Changes to a minibinder against the polyketide biosynthesis acyl-carrier-protein AcpK

Target, bacterial AcpK: MKREEILPLIHEAIVEVLPELDGHDFQETDSLDALGANSMDRAEIVMIVLEAMNLEIPLVDTFGPQNLGELARHLADKTAVAR

Starting binder: SDEEFERILEEFKSILEEFKDIREKRRELLRKDPGSRELKRELRIIDRLIDYMEELAERVERDGDDDEDMYEAMMRTITYGAPIVEILRNELEQ

All structures and binding outcomes here come from computed models of the complex, not from measurements.

1. What happens to binding when the binder carries R76L/L88Y? On helix 3, R76 only grazes target V60, D61 and F63, while L88 rests on target M40. Result: Predicted binding deteriorates sharply. The binder cannot be placed reliably on the target, so no contacts show which change is responsible.

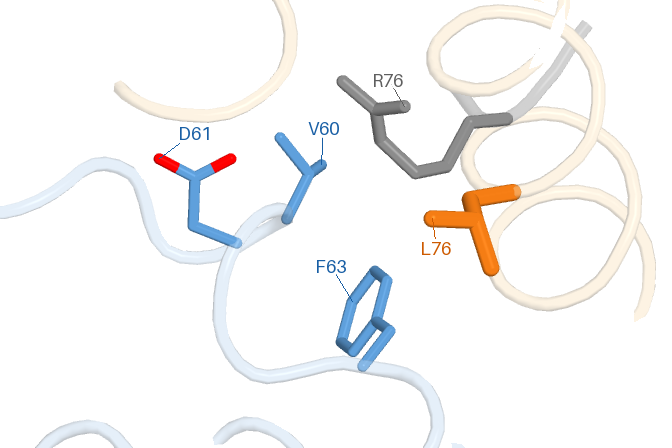
R76L near target V60, D61 and F63, with the old side chain gray, the new one orange and target residues blue. Each close-up shows one of several predicted models, with close polar atoms joined by dashes; the text follows the consensus of the predictions, so the two can differ.

2. Would R44F/L49F hurt the binder's grip? On helix 2, R44 touches target M47 and forms a salt bridge with E51, while L49 meets target L59. Result: Yes, it is predicted to weaken binding. F44 keeps M47 but loses the bridge, and F49 shifts to target V60 and F63. Binder R48 loses its hydrogen bond to the backbone of target I57, suggesting that the rings disturb the surrounding fit.

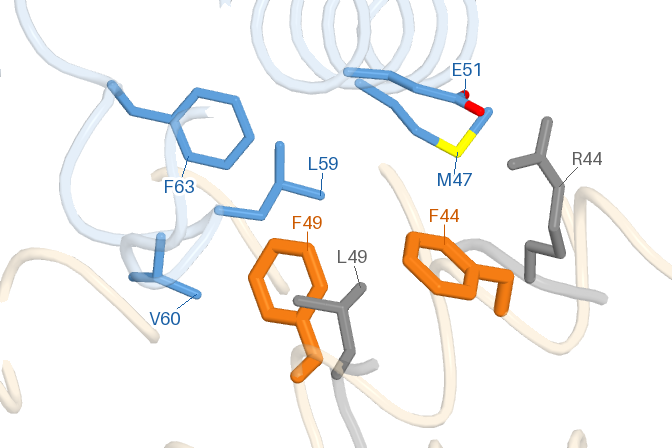
R44F/L49F with target M47, E51, L59, V60 and F63.

3. Does I87N improve affinity? On helix 3, I87 lies against target N38, S39 and M40. Result: No, predicted affinity drops. N87 retains only M40. The binder's backbone gains hydrogen bonds to target S39, which apparently do not make up for the lost packing in this template.

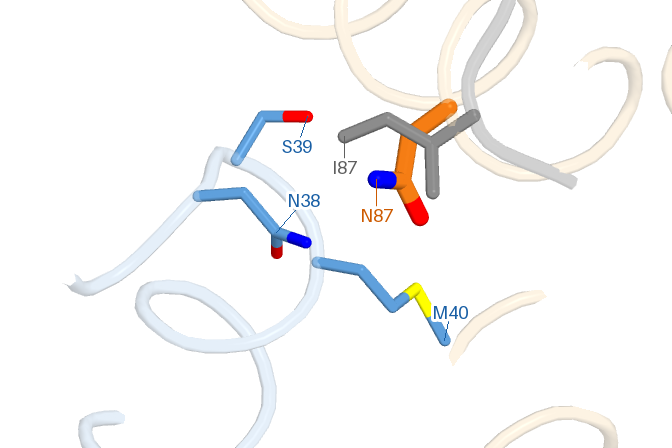
I87N with target N38, S39 and M40.

4. How does binding respond to E42Q? On helix 2, E42 touches target M40 and sits near the like charge of target E44. Result: Binding is expected to deteriorate. Q42 keeps M40 and removes the repulsion, but binder T79 and Y80 lose packing on the target's L59, V60 and F63 patch. The local contacts do not explain why.

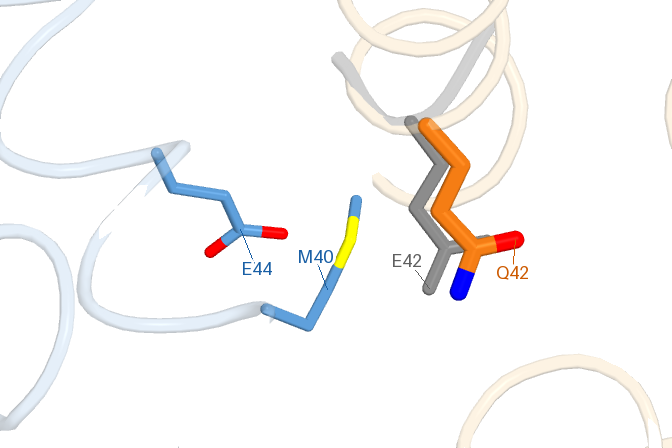
E42Q beside target M40 and E44.

5. Would R76K/I87V loosen the binder's hold? R76 skims target V60, D61 and F63, and I87 covers target N38, S39 and M40. Result: Yes, modelled binding weakens. K76 stays marginal, and the shorter V87 reaches only N38. Losing the salt bridge from binder R41 to target E16, along with binder R48's hydrogen bond, may contribute.

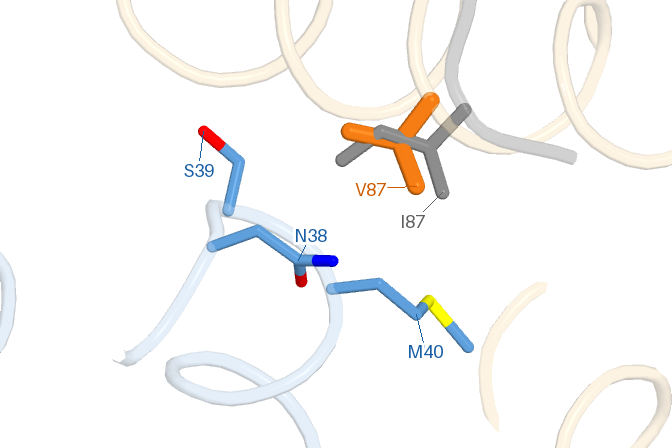
I87V with target N38, S39 and M40.

6. Can Y80A raise affinity? On helix 3, Y80 lies across target L59, V60 and F63. Result: No, predicted affinity falls steeply. A80 touches only F63, and binder T79 loses its own contact there. A methyl group is probably too small to cover this hydrophobic patch.

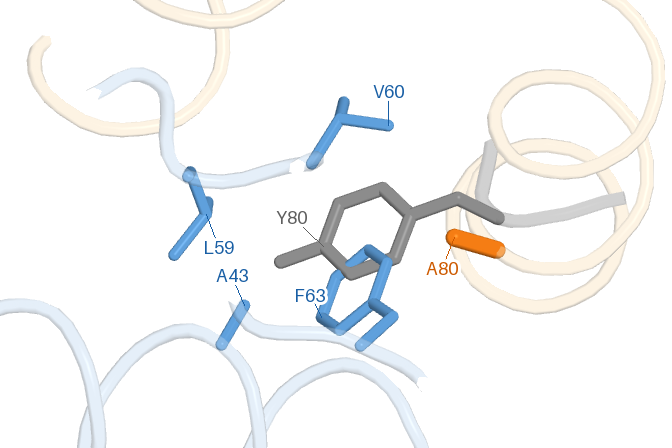
Y80A with target A43, L59, V60 and F63.

7. What happens when the binder carries I45V? On helix 2, I45 nestles among target M40, A43, E44 and M47. Result: Predicted binding improves, and this candidate becomes the template. V45 keeps the same partners, and binder R37 gains a salt bridge to target E16, though binder R48 leaves target M47 and binder I87 leaves target M40. The smaller side chain may let the helix settle more comfortably.

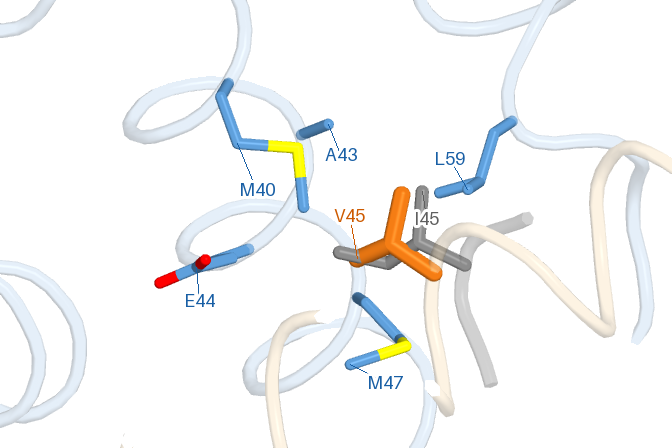
I45V among target M40, A43, E44 and M47.

8. Would I87N hurt the grip of the V45 template? Here I87 touches only target N38 and S39. Result: No, binding is predicted to hold about steady, and the template stays. N87 keeps N38. Isoleucine may have less to lose now that it is already off target M40.

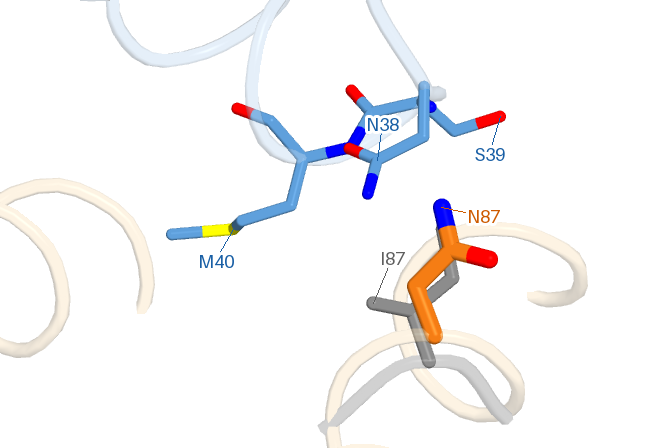
I87N beside target N38, S39 and M40.

9. Does R41E/L88F improve affinity? On helix 2, R41 forms a salt bridge with target E44, while binder L88 leans on target M40. Result: No, computed affinity drops sharply. F88 still meets M40, but E41 loses the bridge and merely brushes target M47. Placing an acid opposite an acidic surface is the likely cause, although neither change is tested alone.

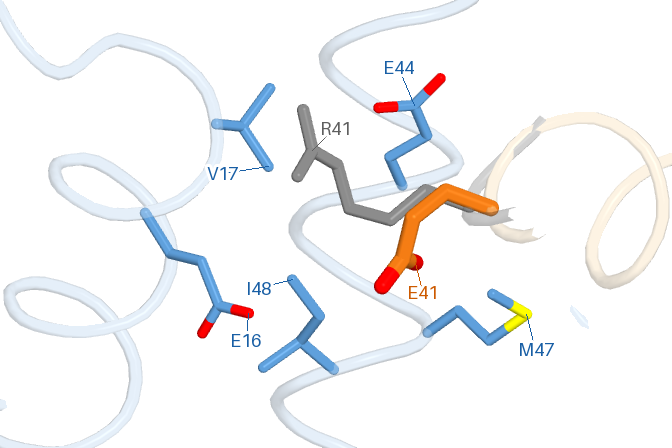
R41E with target E16, E44 and M47.

10. What does R44E/L49V do to binding? R44 contacts target M47 and pairs with E51, and L49 touches target L59. Result: Predicted binding stays about level, so neither change is kept. Binder E44 retains M47 but faces the like charge of E51, and V49 has no lasting contact. New packing elsewhere, including binder V45 on target L59, may compensate.

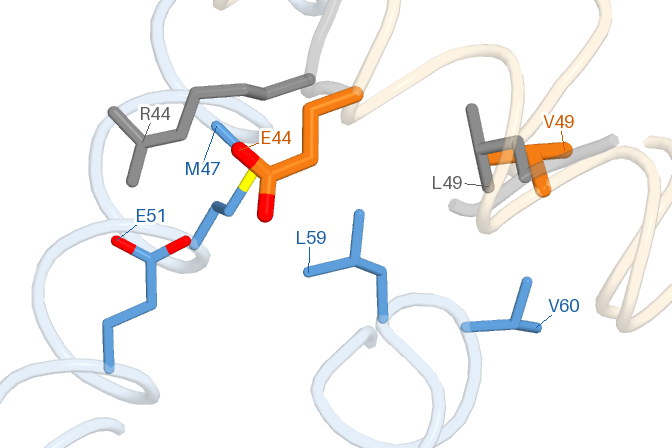
R44E/L49V with target M47, E51, L59 and V60.

11. Would R48F hurt the grip? On helix 2, R48 hydrogen bonds to the backbone of target I57 and lies against L59. Result: Yes, weaker binding is predicted. F48 meets target M47, P58 and L59, but its ring cannot donate a hydrogen bond and may fit less well than a flexible arginine.

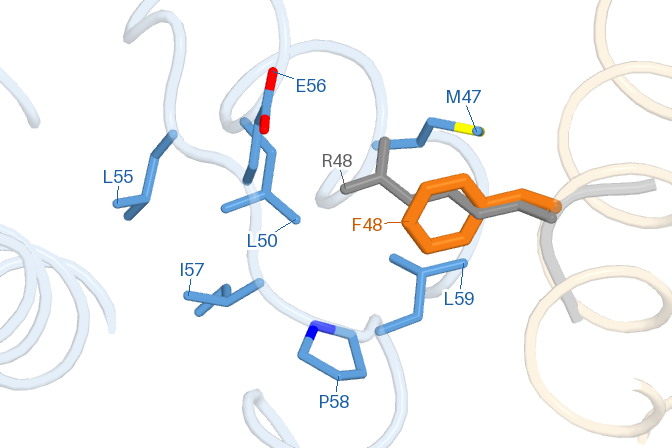
R48F with target M47, I57, P58 and L59.

12. Is affinity higher with L49N? L49 sits against target L59. Result: No, predicted affinity is much lower. N49 hardly reaches L59, and the template's salt bridge from binder R76 to target D61 disappears. Candidate 10 tolerates similar losses with valine, so the cost may lie in putting a polar amide beside a hydrophobic surface.

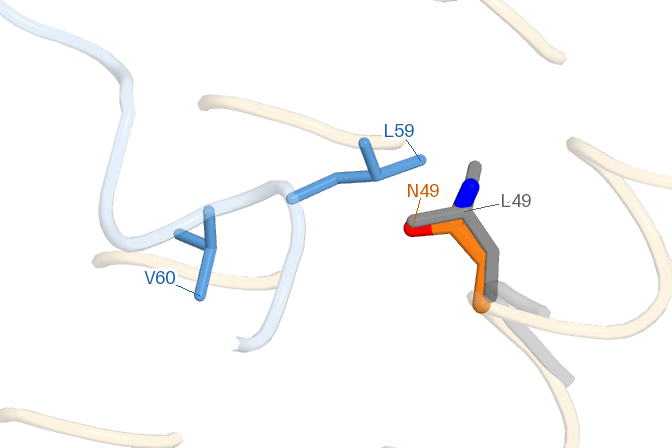
L49N near target L59 and V60.

13. How does binding fare with R44L/I87T? R44 engages target M47 and E51, while I87 meets target N38 and S39. Result: Modelled binding is roughly unchanged, and the template stays. L44 keeps M47 and T87 keeps N38, suggesting that the salt bridge to E51 is dispensable here.

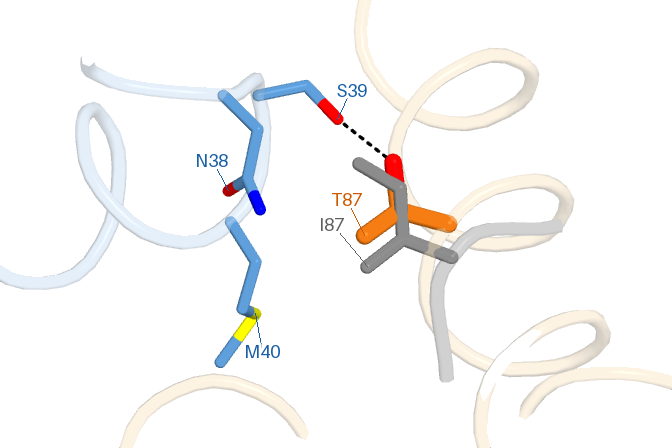
I87T with target N38, S39 and M40.

14. Would R76L/L88E weaken the binder's hold? R76 pairs with target D61, and L88 rests on target M40. Result: Yes, predicted binding weakens greatly. L76 trades the bridge for contact with target V60, E88 stays on M40, and binder Y80 loses target L59 and V60. A charge against methionine may be costly, but R76L, also present in candidate 1, could share the blame.

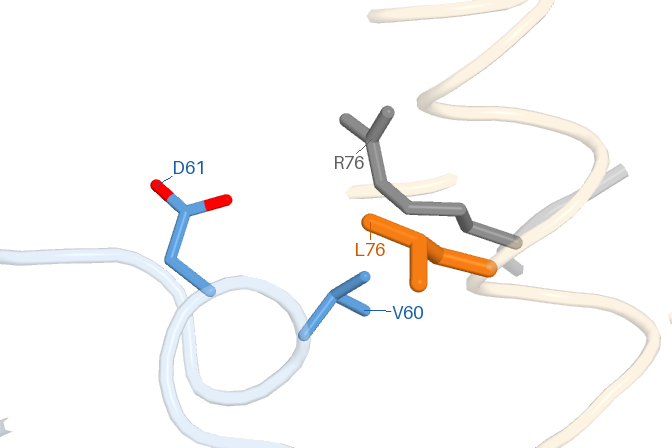
R76L beside target V60 and D61.

15. Does E42Q improve affinity in the V45 template? E42 still touches target M40, close to target E44. Result: No, predicted affinity is about steady, and the change is dropped. Q42 keeps M40, this time without the distant losses of candidate 4. Removing the charge seems to offer no benefit in either setting.

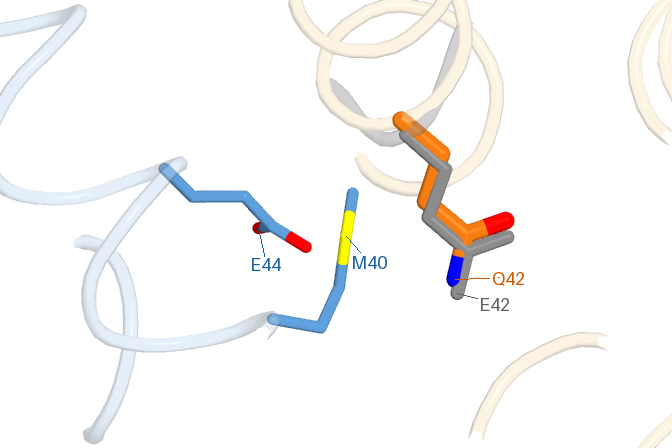
E42Q with target M40 and E44.

16. What happens to binding with R76M? R76 forms a salt bridge with target D61. Result: Binding is expected to stay about level, leaving the template in place. M76 settles against target F63, and this nonpolar contact may offset the lost bridge.

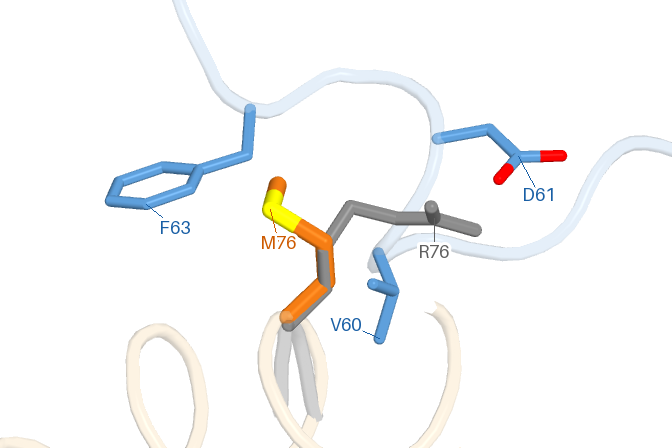
R76M with target V60, D61 and F63.

17. Would I22V/R44K hurt the grip? I22, on helix 1, has no stable target contact, while R44 touches target M47 and pairs with E51. Result: No, predicted binding improves, and both changes enter the template. V22 remains out of contact, and K44 keeps the bridge but leaves M47. Binder R48 and I87 regain target M47 and M40, respectively. That repacking may explain the gain, though neither change can be credited alone.

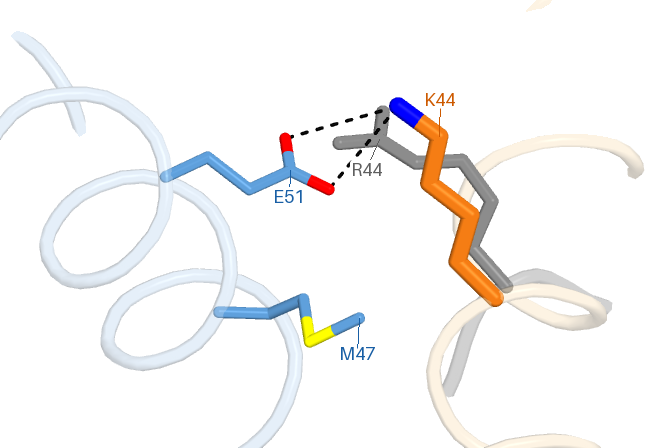
R44K with target M47 and E51.

18. Can R48W raise affinity? R48 now lies along target M47 and L59. Result: No, computed affinity falls steeply. W48 contacts target M47 and L50, while binder T79 loses target F63 and binder Y80 loses target L59 and V60. As with phenylalanine, a rigid ring seems to fit poorly, and this larger one may displace helix 3.

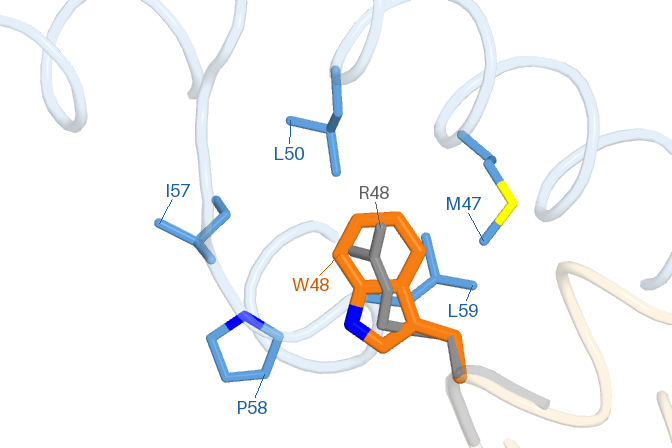
R48W with target M47, L50 and L59.

19. What does P83N do to binding? On helix 3, P83 just grazes target S39. Result: Predicted binding deteriorates. N83 is similarly marginal, and binder T79 loses target F63. Replacing proline may alter the local helix shape, though the contacts do not establish this.

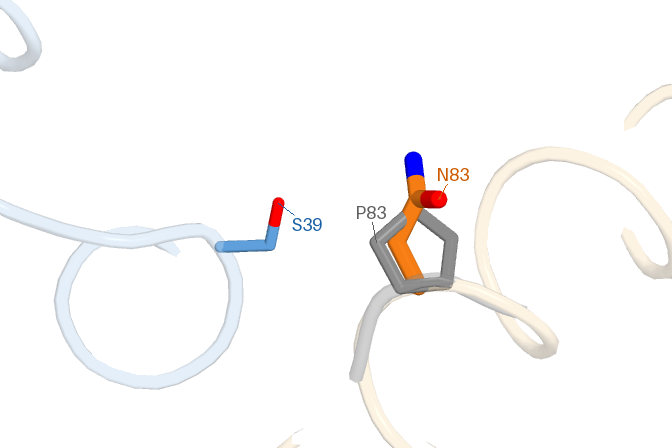
P83N near target S39.

The best design overall is candidate 17, carrying I22V/R44K/I45V. It is predicted to bind far better than the starting binder, and its interface is modelled with confidence.

Final binder: SDEEFERILEEFKSILEEFKDVREKRRELLRKDPGSRELKRELKVIDRLIDYMEELAERVERDGDDDEDMYEAMMRTITYGAPIVEILRNELEQ

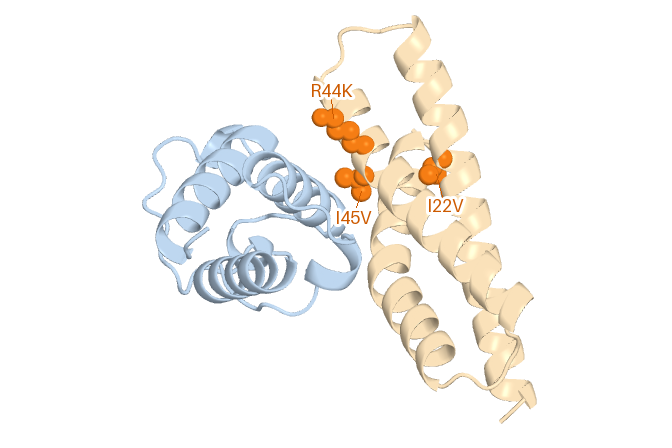
The final complex, with the target pale blue, the binder pale orange and the side chains changed by I22V/R44K/I45V as orange spheres.

What does AcpK want from a binder? The predictions favor a hydrophobic face built from helices 2 and 3. Binder position 45 prefers valine to isoleucine among target M40, A43, E44 and M47. Position 80 needs a large side chain such as tyrosine over target L59, V60 and F63, with a modest aliphatic residue such as leucine at binder position 49. Flexible arginine suits position 48, proline is worth keeping at 83, and binder I87 and L88 cover the region around target M40.

Around that face, the best model pairs binder R37, R41, K44 and R76 with target E16, E44, E51 and D61, respectively, although the bridges from positions 44 and 76 appear replaceable. The predictions argue against aromatic rings at 48, asparagine at 49 and truncation at 80. On the less certain evidence of paired changes, they also disfavor an acid at 41, leucine at 76, and an acid or aromatic ring at 88.